Mutating a nanobody against a Thermoprotei PqqD family protein

The target was a PqqD family protein from Thermoprotei.

Target sequence: MSEEHTADTGAKSRYEEIRALKPLRQGTFLGEEGEKFYVAKSEEEVYELSPLAYYIWLLCDGEHTVEDVANTISSEVNMPLEDIVEPLVEVLESLHGAQLVVY

Starting nanobody, numbered sequentially along the chain rather than by an antibody scheme: QVQLQESGGGLVQPGGSLRLSCAASGFTSSLYEDSWVRQAPGEGREWVSRIIKFDGSIYYADSVKGRFTIARDNVKNTLYLLMDSLKSDDTAVYYCARGNVVVRPVYSPFYWGQGTQVTVSS

All structures and binding effects described here were predicted by computation, and none was measured.

Round 1 tested R104M in the binder's CDR3. The variant's predicted affinity sank far below that of the starting design, which stayed the reference (the best design so far). R104 had formed a backbone-to-backbone hydrogen bond with E48, in a strand of the target, whereas the methionine variant could not be placed on the target with confidence. Methionine offers the same backbone groups, so the loss may have come from removing a positive charge near an acidic residue.

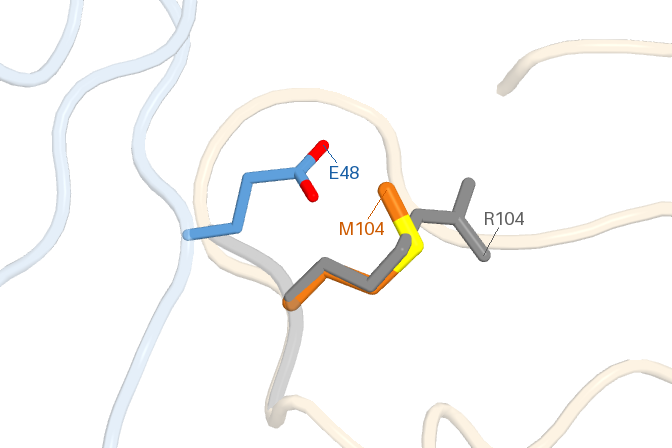
R104M beside target E48, with the old side chain in gray, the new one in orange and the target in blue. The close-ups each come from a single predicted structure, whose polar contacts are dashed; only those that persist from model to model count as bonds in the text.

Round 2 tested V102W, also in CDR3. In this binder, the mutation was predicted to boost binding, and the variant became the reference. Valine had rested against target S50 and shared a backbone hydrogen bond with it. Tryptophan kept the bond and lay against target L52, V91 and S94, all in helices, so its broad ring probably covered surface that valine could not reach. Binder V103 also gained contact with target L49. In CDR1, S29 lost its hydrogen bond to target S94, and L31 lost contact with target V91.

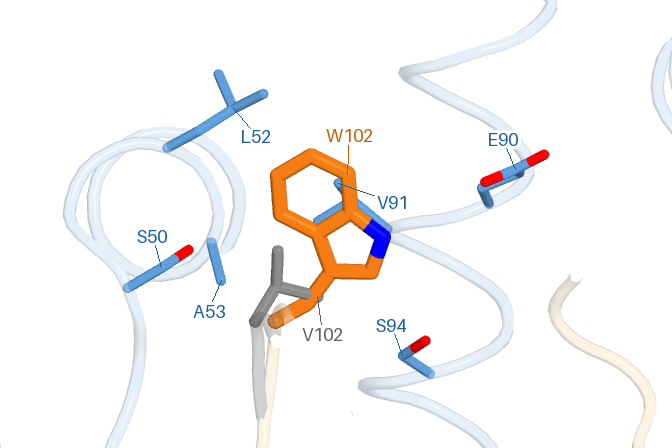
V102W among target S50, L52, A53, E90, V91 and S94.

Round 3 combined two CDR3 mutations, V101L/P105R. Relative to the reference, they made the nanobody a far poorer predicted binder. V101 had only grazed target S50, while P105 had sat against target Y47. The double mutant had no dependable modelled complex, and this round alone could not assign the loss to either mutation.

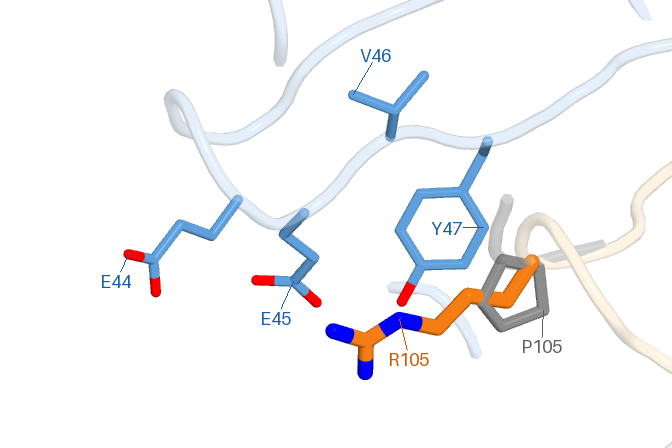
P105R with target E44, E45, V46 and Y47.

Round 4 tested P105R alone. Its computed affinity fell far below the reference. The contact between proline and target Y47 gave way to an uncertain binding arrangement, so this mutation was enough to account for the previous result. Proline restricts the backbone and offers a compact nonpolar ring to an aromatic neighbour, and a long, flexible, charged arginine probably served neither purpose.

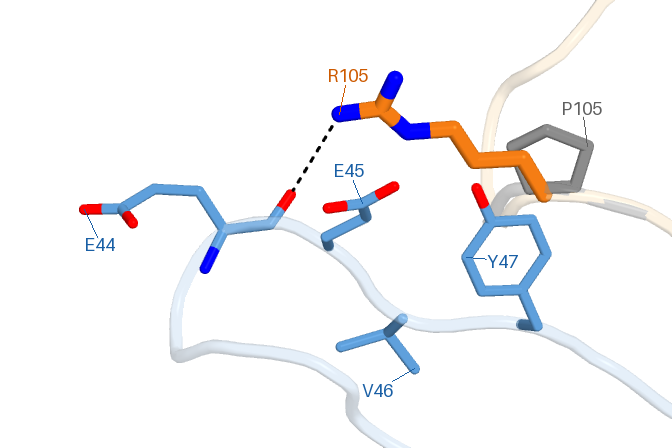
P105R beside the target stretch from E44 to Y47.

Round 5 tested R104V, which was predicted to reduce binding sharply. Valine kept the backbone hydrogen bond that arginine had made with target E48, so the contacts did not explain the drop. Together with the methionine result, it suggested that the arginine side chain supplied something a neutral, nonpolar one could not.

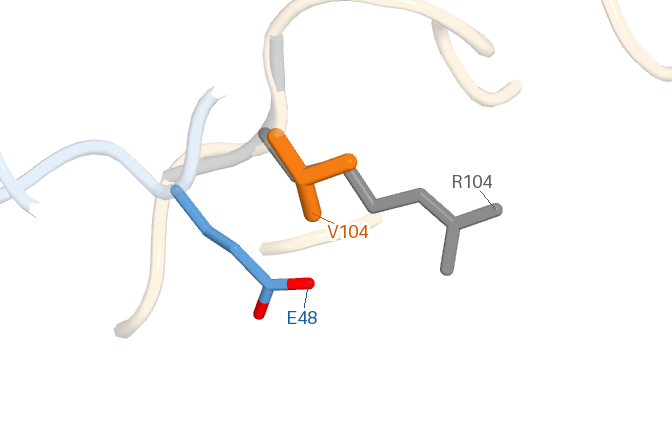
R104V next to target E48.

Round 6 tested F54S/P105R, which made the nanobody a much poorer predicted binder than the reference. F54, in CDR2, had made no lasting contact with the target, and P105 had leaned on target Y47. No reliable placement emerged for the variant. Because P105R had already caused a large loss alone, the round revealed little about F54S.

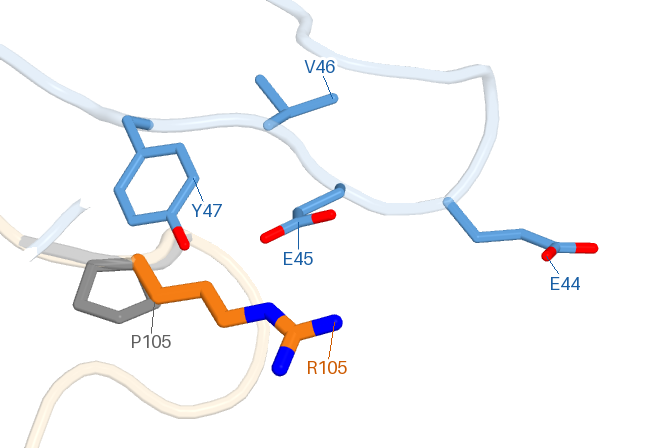
P105R near target E44, E45, V46 and Y47.

Round 7 tested N100E in CDR3. The variant's expected affinity dropped far below the reference. Binder N100 had hydrogen-bonded to target S94, and with glutamate there the binding mode became uncertain. Glutamate is longer than asparagine and lacks its side-chain hydrogen bond donor. Its negative charge may also have been unwelcome near the target helix carrying E90 and E93.

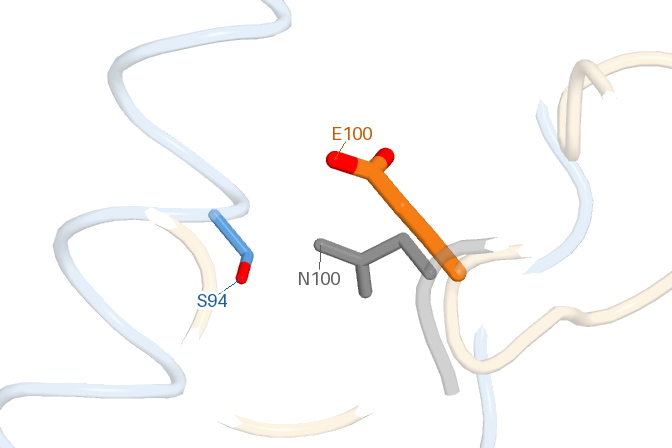
N100E beside target S94, with the variant overlaid on the reference pose.

Round 8 tested K53S/V101L, in CDR2 and CDR3. In this binder, the pair improved predicted binding, and both mutations joined V102W in the reference. Neither lysine nor serine at binder position 53 held a steady contact with the target, and L101 only brushed target S50, as valine had. The differences appeared elsewhere. Binder W102 gained a hydrogen bond to target E90, and binder R104 gained a salt bridge with target E48, while L31 lost its packing against target E90 and W102 its packing against target S94. The mutations may have acted indirectly by adjusting how CDR3 sat, but neither was tested alone, so neither could take the credit.

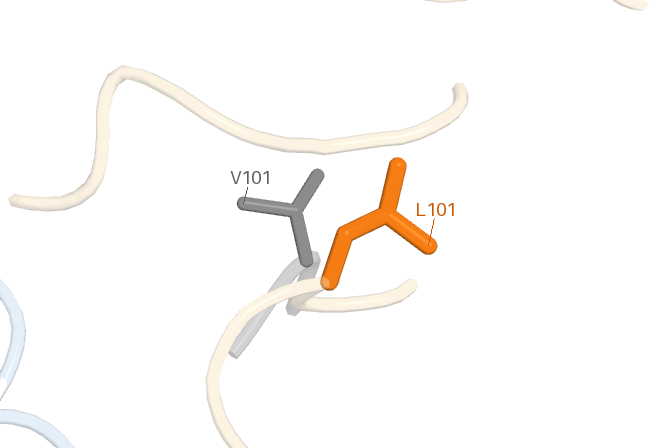
V101L in close-up, with no target residue near enough to be drawn.

Round 9 tested V106W in CDR3. Relative to the reference, it gave a far poorer modelled binder. V106 had nestled against target Y38, V46 and Y47, all in strands, and its backbone had hydrogen-bonded to that of target V46. The tryptophan variant had no well-defined position on the target. The site probably suited a small, branched, nonpolar side chain and could not accommodate the large ring.

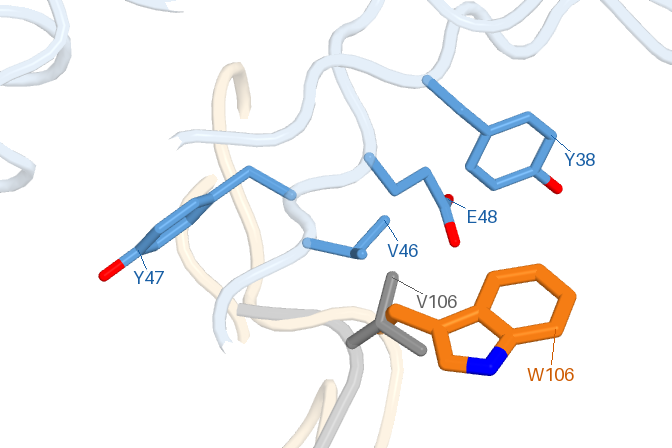
V106W with target Y38, V46, Y47 and E48.

Round 10 tested R104F, and predicted affinity sank far below the reference. By then R104 made both the backbone hydrogen bond and a salt bridge with target E48, although it also lay near the positive charge of target K36. With phenylalanine, the complex could not be modelled confidently. Any relief from repulsion by target K36 appeared to matter less than losing arginine, in line with the other neutral replacements.

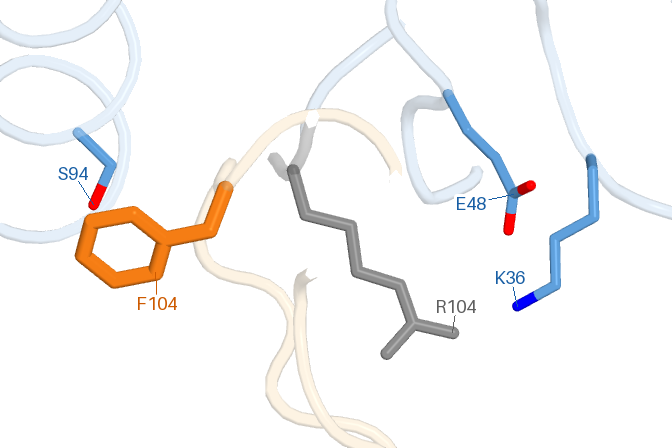
R104F with target K36, E48 and S94.

Round 11 tested T28K/P105V, a pair computed to reduce binding greatly. T28, in CDR1, had made only glancing contact with target E90 and E93, while P105 had rested on target Y47. The variant's placement was too uncertain to give new contacts. A lysine near two glutamates might have been attractive, and valine kept position 105 small and nonpolar, so the result hinted at a need for proline's particular geometry. The two effects were not separated, however.

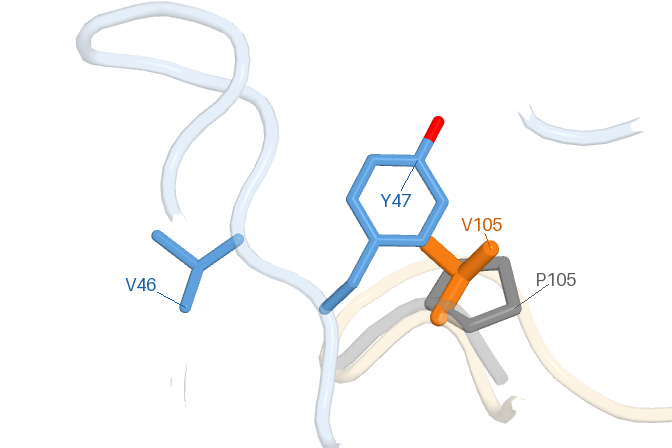
P105V beside target V46 and Y47.

Round 12 tested Y107L in CDR3, which left the nanobody a much poorer predicted binder than the reference. Tyrosine had lain against E44 in a target loop, and leucine scarcely reached it. Farther away, binder S30 lost its backbone hydrogen bond to target E90, and binder W102 lost both its hydrogen bond and its packing there while regaining contact with target S94. The longer aromatic side chain may have helped to seat the whole interface.

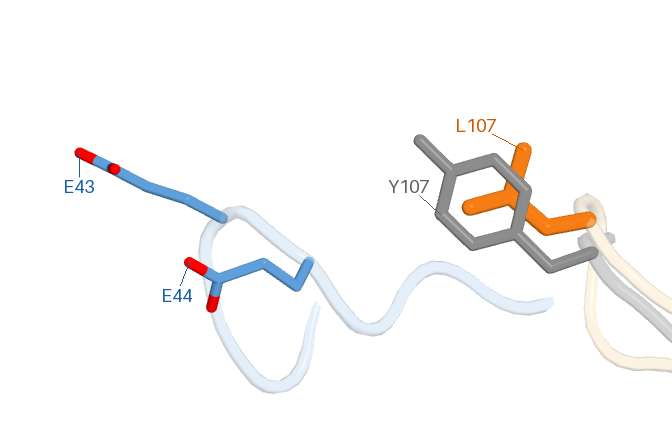
Y107L near target E43 and E44.

Round 13 tested W102L. The variant's modelled affinity fell below the reference. Tryptophan had contacted target L52, E90 and V91 and hydrogen-bonded to E90. Leucine kept the backbone bond to target S50 but packed only against target V91 and S94, and the salt bridge between binder R104 and target E48 disappeared. Nonpolar character alone seemed insufficient, probably because leucine lacks both the breadth of the indole ring and its NH donor.

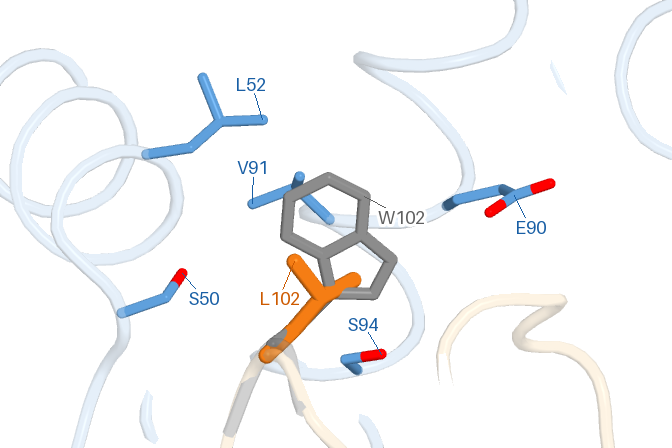
W102L among target S50, L52, E90, V91 and S94.

Round 14 tested S29Y in CDR1. In this binder, it was expected to strengthen binding, and it was carried into the reference. Serine had lightly touched target E90, and tyrosine lightly touched target E90 and S94. The larger side chain may have covered a little more of the target helix, but such faint contacts did not clearly explain the gain.

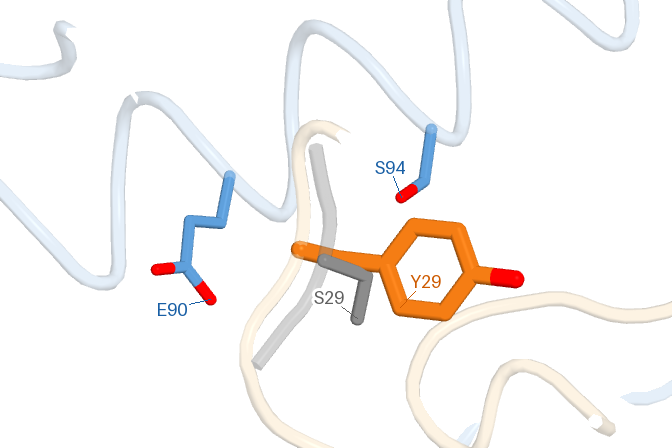
S29Y beside target E90 and S94.

Round 15 tested Y29G/R104Y. Relative to the reference, the pair made a far poorer predicted binder. It removed both the tyrosine that had skimmed target E90 and S94 and the arginine that had formed the salt bridge with target E48, and no convincing complex remained. Earlier single mutations made R104Y the likelier cause, although a flexible glycine in CDR1 could also have contributed.

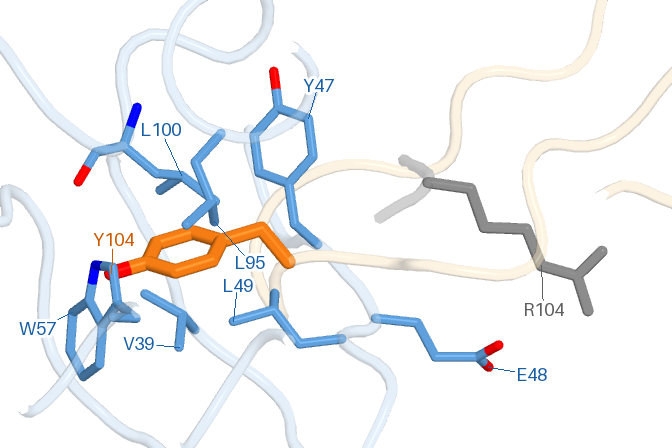
R104Y overlaid on the reference pose, with target residues including Y47, E48, L49 and L95.

Round 16 tested S30N/P105Y, whose computed affinity lay far below the reference. S30, in CDR1, had hydrogen-bonded to target E90 through both backbone and side chain, and P105 had contacted target Y47. How the variant would sit on the target was unclear. The loss matched the other designs lacking P105, but both mutations altered contacting residues and either could have been responsible.

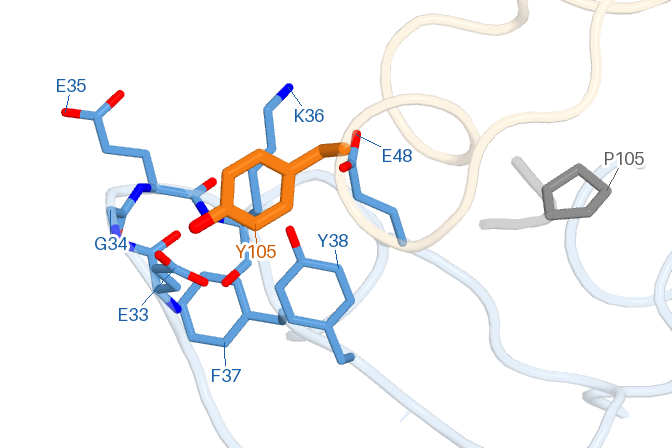
P105Y overlaid on the reference pose, with target residues including K36, F37, Y38 and E48.

Round 17 tested V106Q, which was predicted to weaken binding greatly. Glutamine kept the backbone hydrogen bond with target V46 and still met target Y38 and V46, but it lost valine's contact with target Y47. Binder Y107 also lost its packing against target V46. As with tryptophan, a compact nonpolar valine seemed to fit this patch better, here compared with a longer, polar side chain.

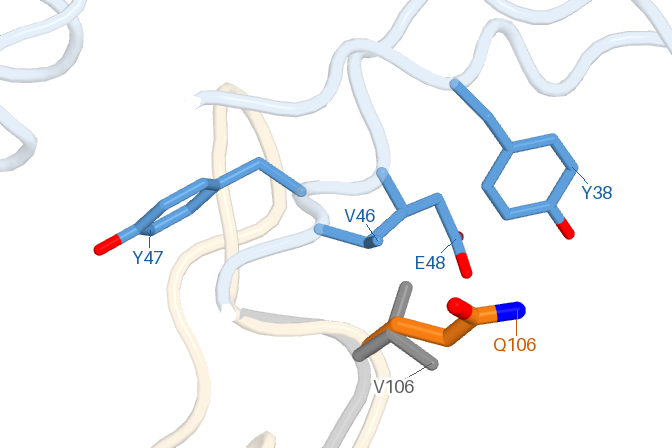
V106Q with target Y38, V46, Y47 and E48.

Round 18 tested W102L again, now alongside Y29. It made the nanobody a far poorer predicted binder than the reference. Here tryptophan had contacted target P87 as well as L52, E90 and V91. Leucine kept the backbone bond to target S50 and the packing against E90 and V91, but lost L52, P87 and the hydrogen bond to E90. Binder R104 no longer lay near target K36, and its salt bridge with target E48 became a simple contact. The drop was larger than in round 13, perhaps because tryptophan had covered more of the target in this reference.

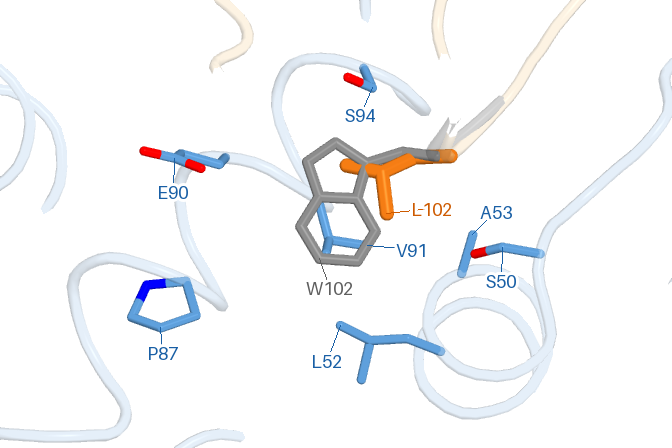
W102L among target S50, L52, A53, P87, E90, V91 and S94.

Round 19 tested T28N/V103R, and the variant's expected affinity sank far below the reference. Binder T28 had only grazed target E90 and E93, whereas V103, in CDR3, had been tucked among target Y47, L49, S94 and L95. The variant could not be positioned reliably. A long, charged arginine in that largely nonpolar site was the more plausible cause, although it was not tested alone.

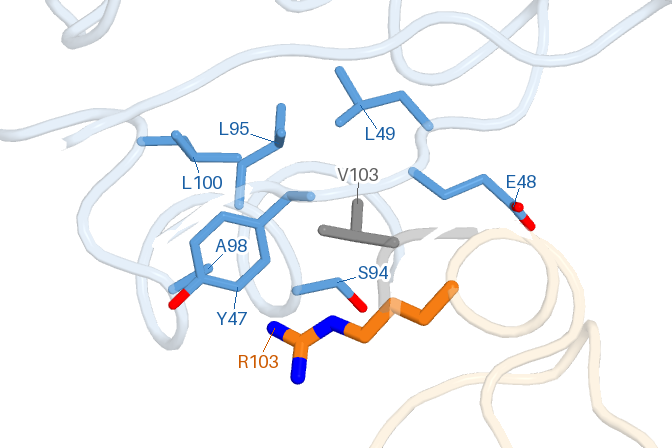
V103R overlaid on the reference pose, with target residues including Y47, L49, S94 and L95.

The best design overall came from round 14. It carried S29Y/K53S/V101L/V102W, had a confidently modelled interface and was predicted to bind far better than the starting nanobody.

Final sequence: QVQLQESGGGLVQPGGSLRLSCAASGFTYSLYEDSWVRQAPGEGREWVSRIISFDGSIYYADSVKGRFTIARDNVKNTLYLLMDSLKSDDTAVYYCARGNLWVRPVYSPFYWGQGTQVTVSS

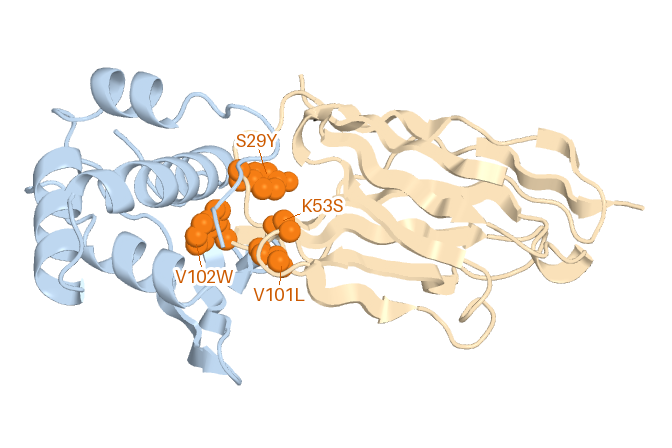
The whole final complex, with the target in pale blue, the binder in pale orange and the side chains that differ from the start as orange spheres.

The predictions favored an interface carried by CDR3, with the backbone of binder positions 102, 104 and 106 hydrogen-bonded to target S50, E48 and V46, respectively. At 102 they favored tryptophan, a broad ring able to cover the target helices and hydrogen-bond to target E90. They preferred arginine at 104 beside target E48, proline at 105 against target Y47, and a compact nonpolar valine at 106 against target Y38, V46 and Y47. On either side, they favored a neutral asparagine at 100 bonded to target S94 and an aromatic tyrosine at 107 against target E44 and V46. The binder's nonpolar V103 and its small, polar S30 also held contacts, although neither was mutated alone. Tyrosine at 29 and the K53S/V101L pair helped despite little direct contact. The changes to avoid, according to the predictions, were an acidic residue at binder position 100, smaller aliphatic side chains at 102 or 107, an uncharged replacement for R104, a bulky or polar residue at 106, arginine and probably other substitutes for P105, and possibly a charge at 103.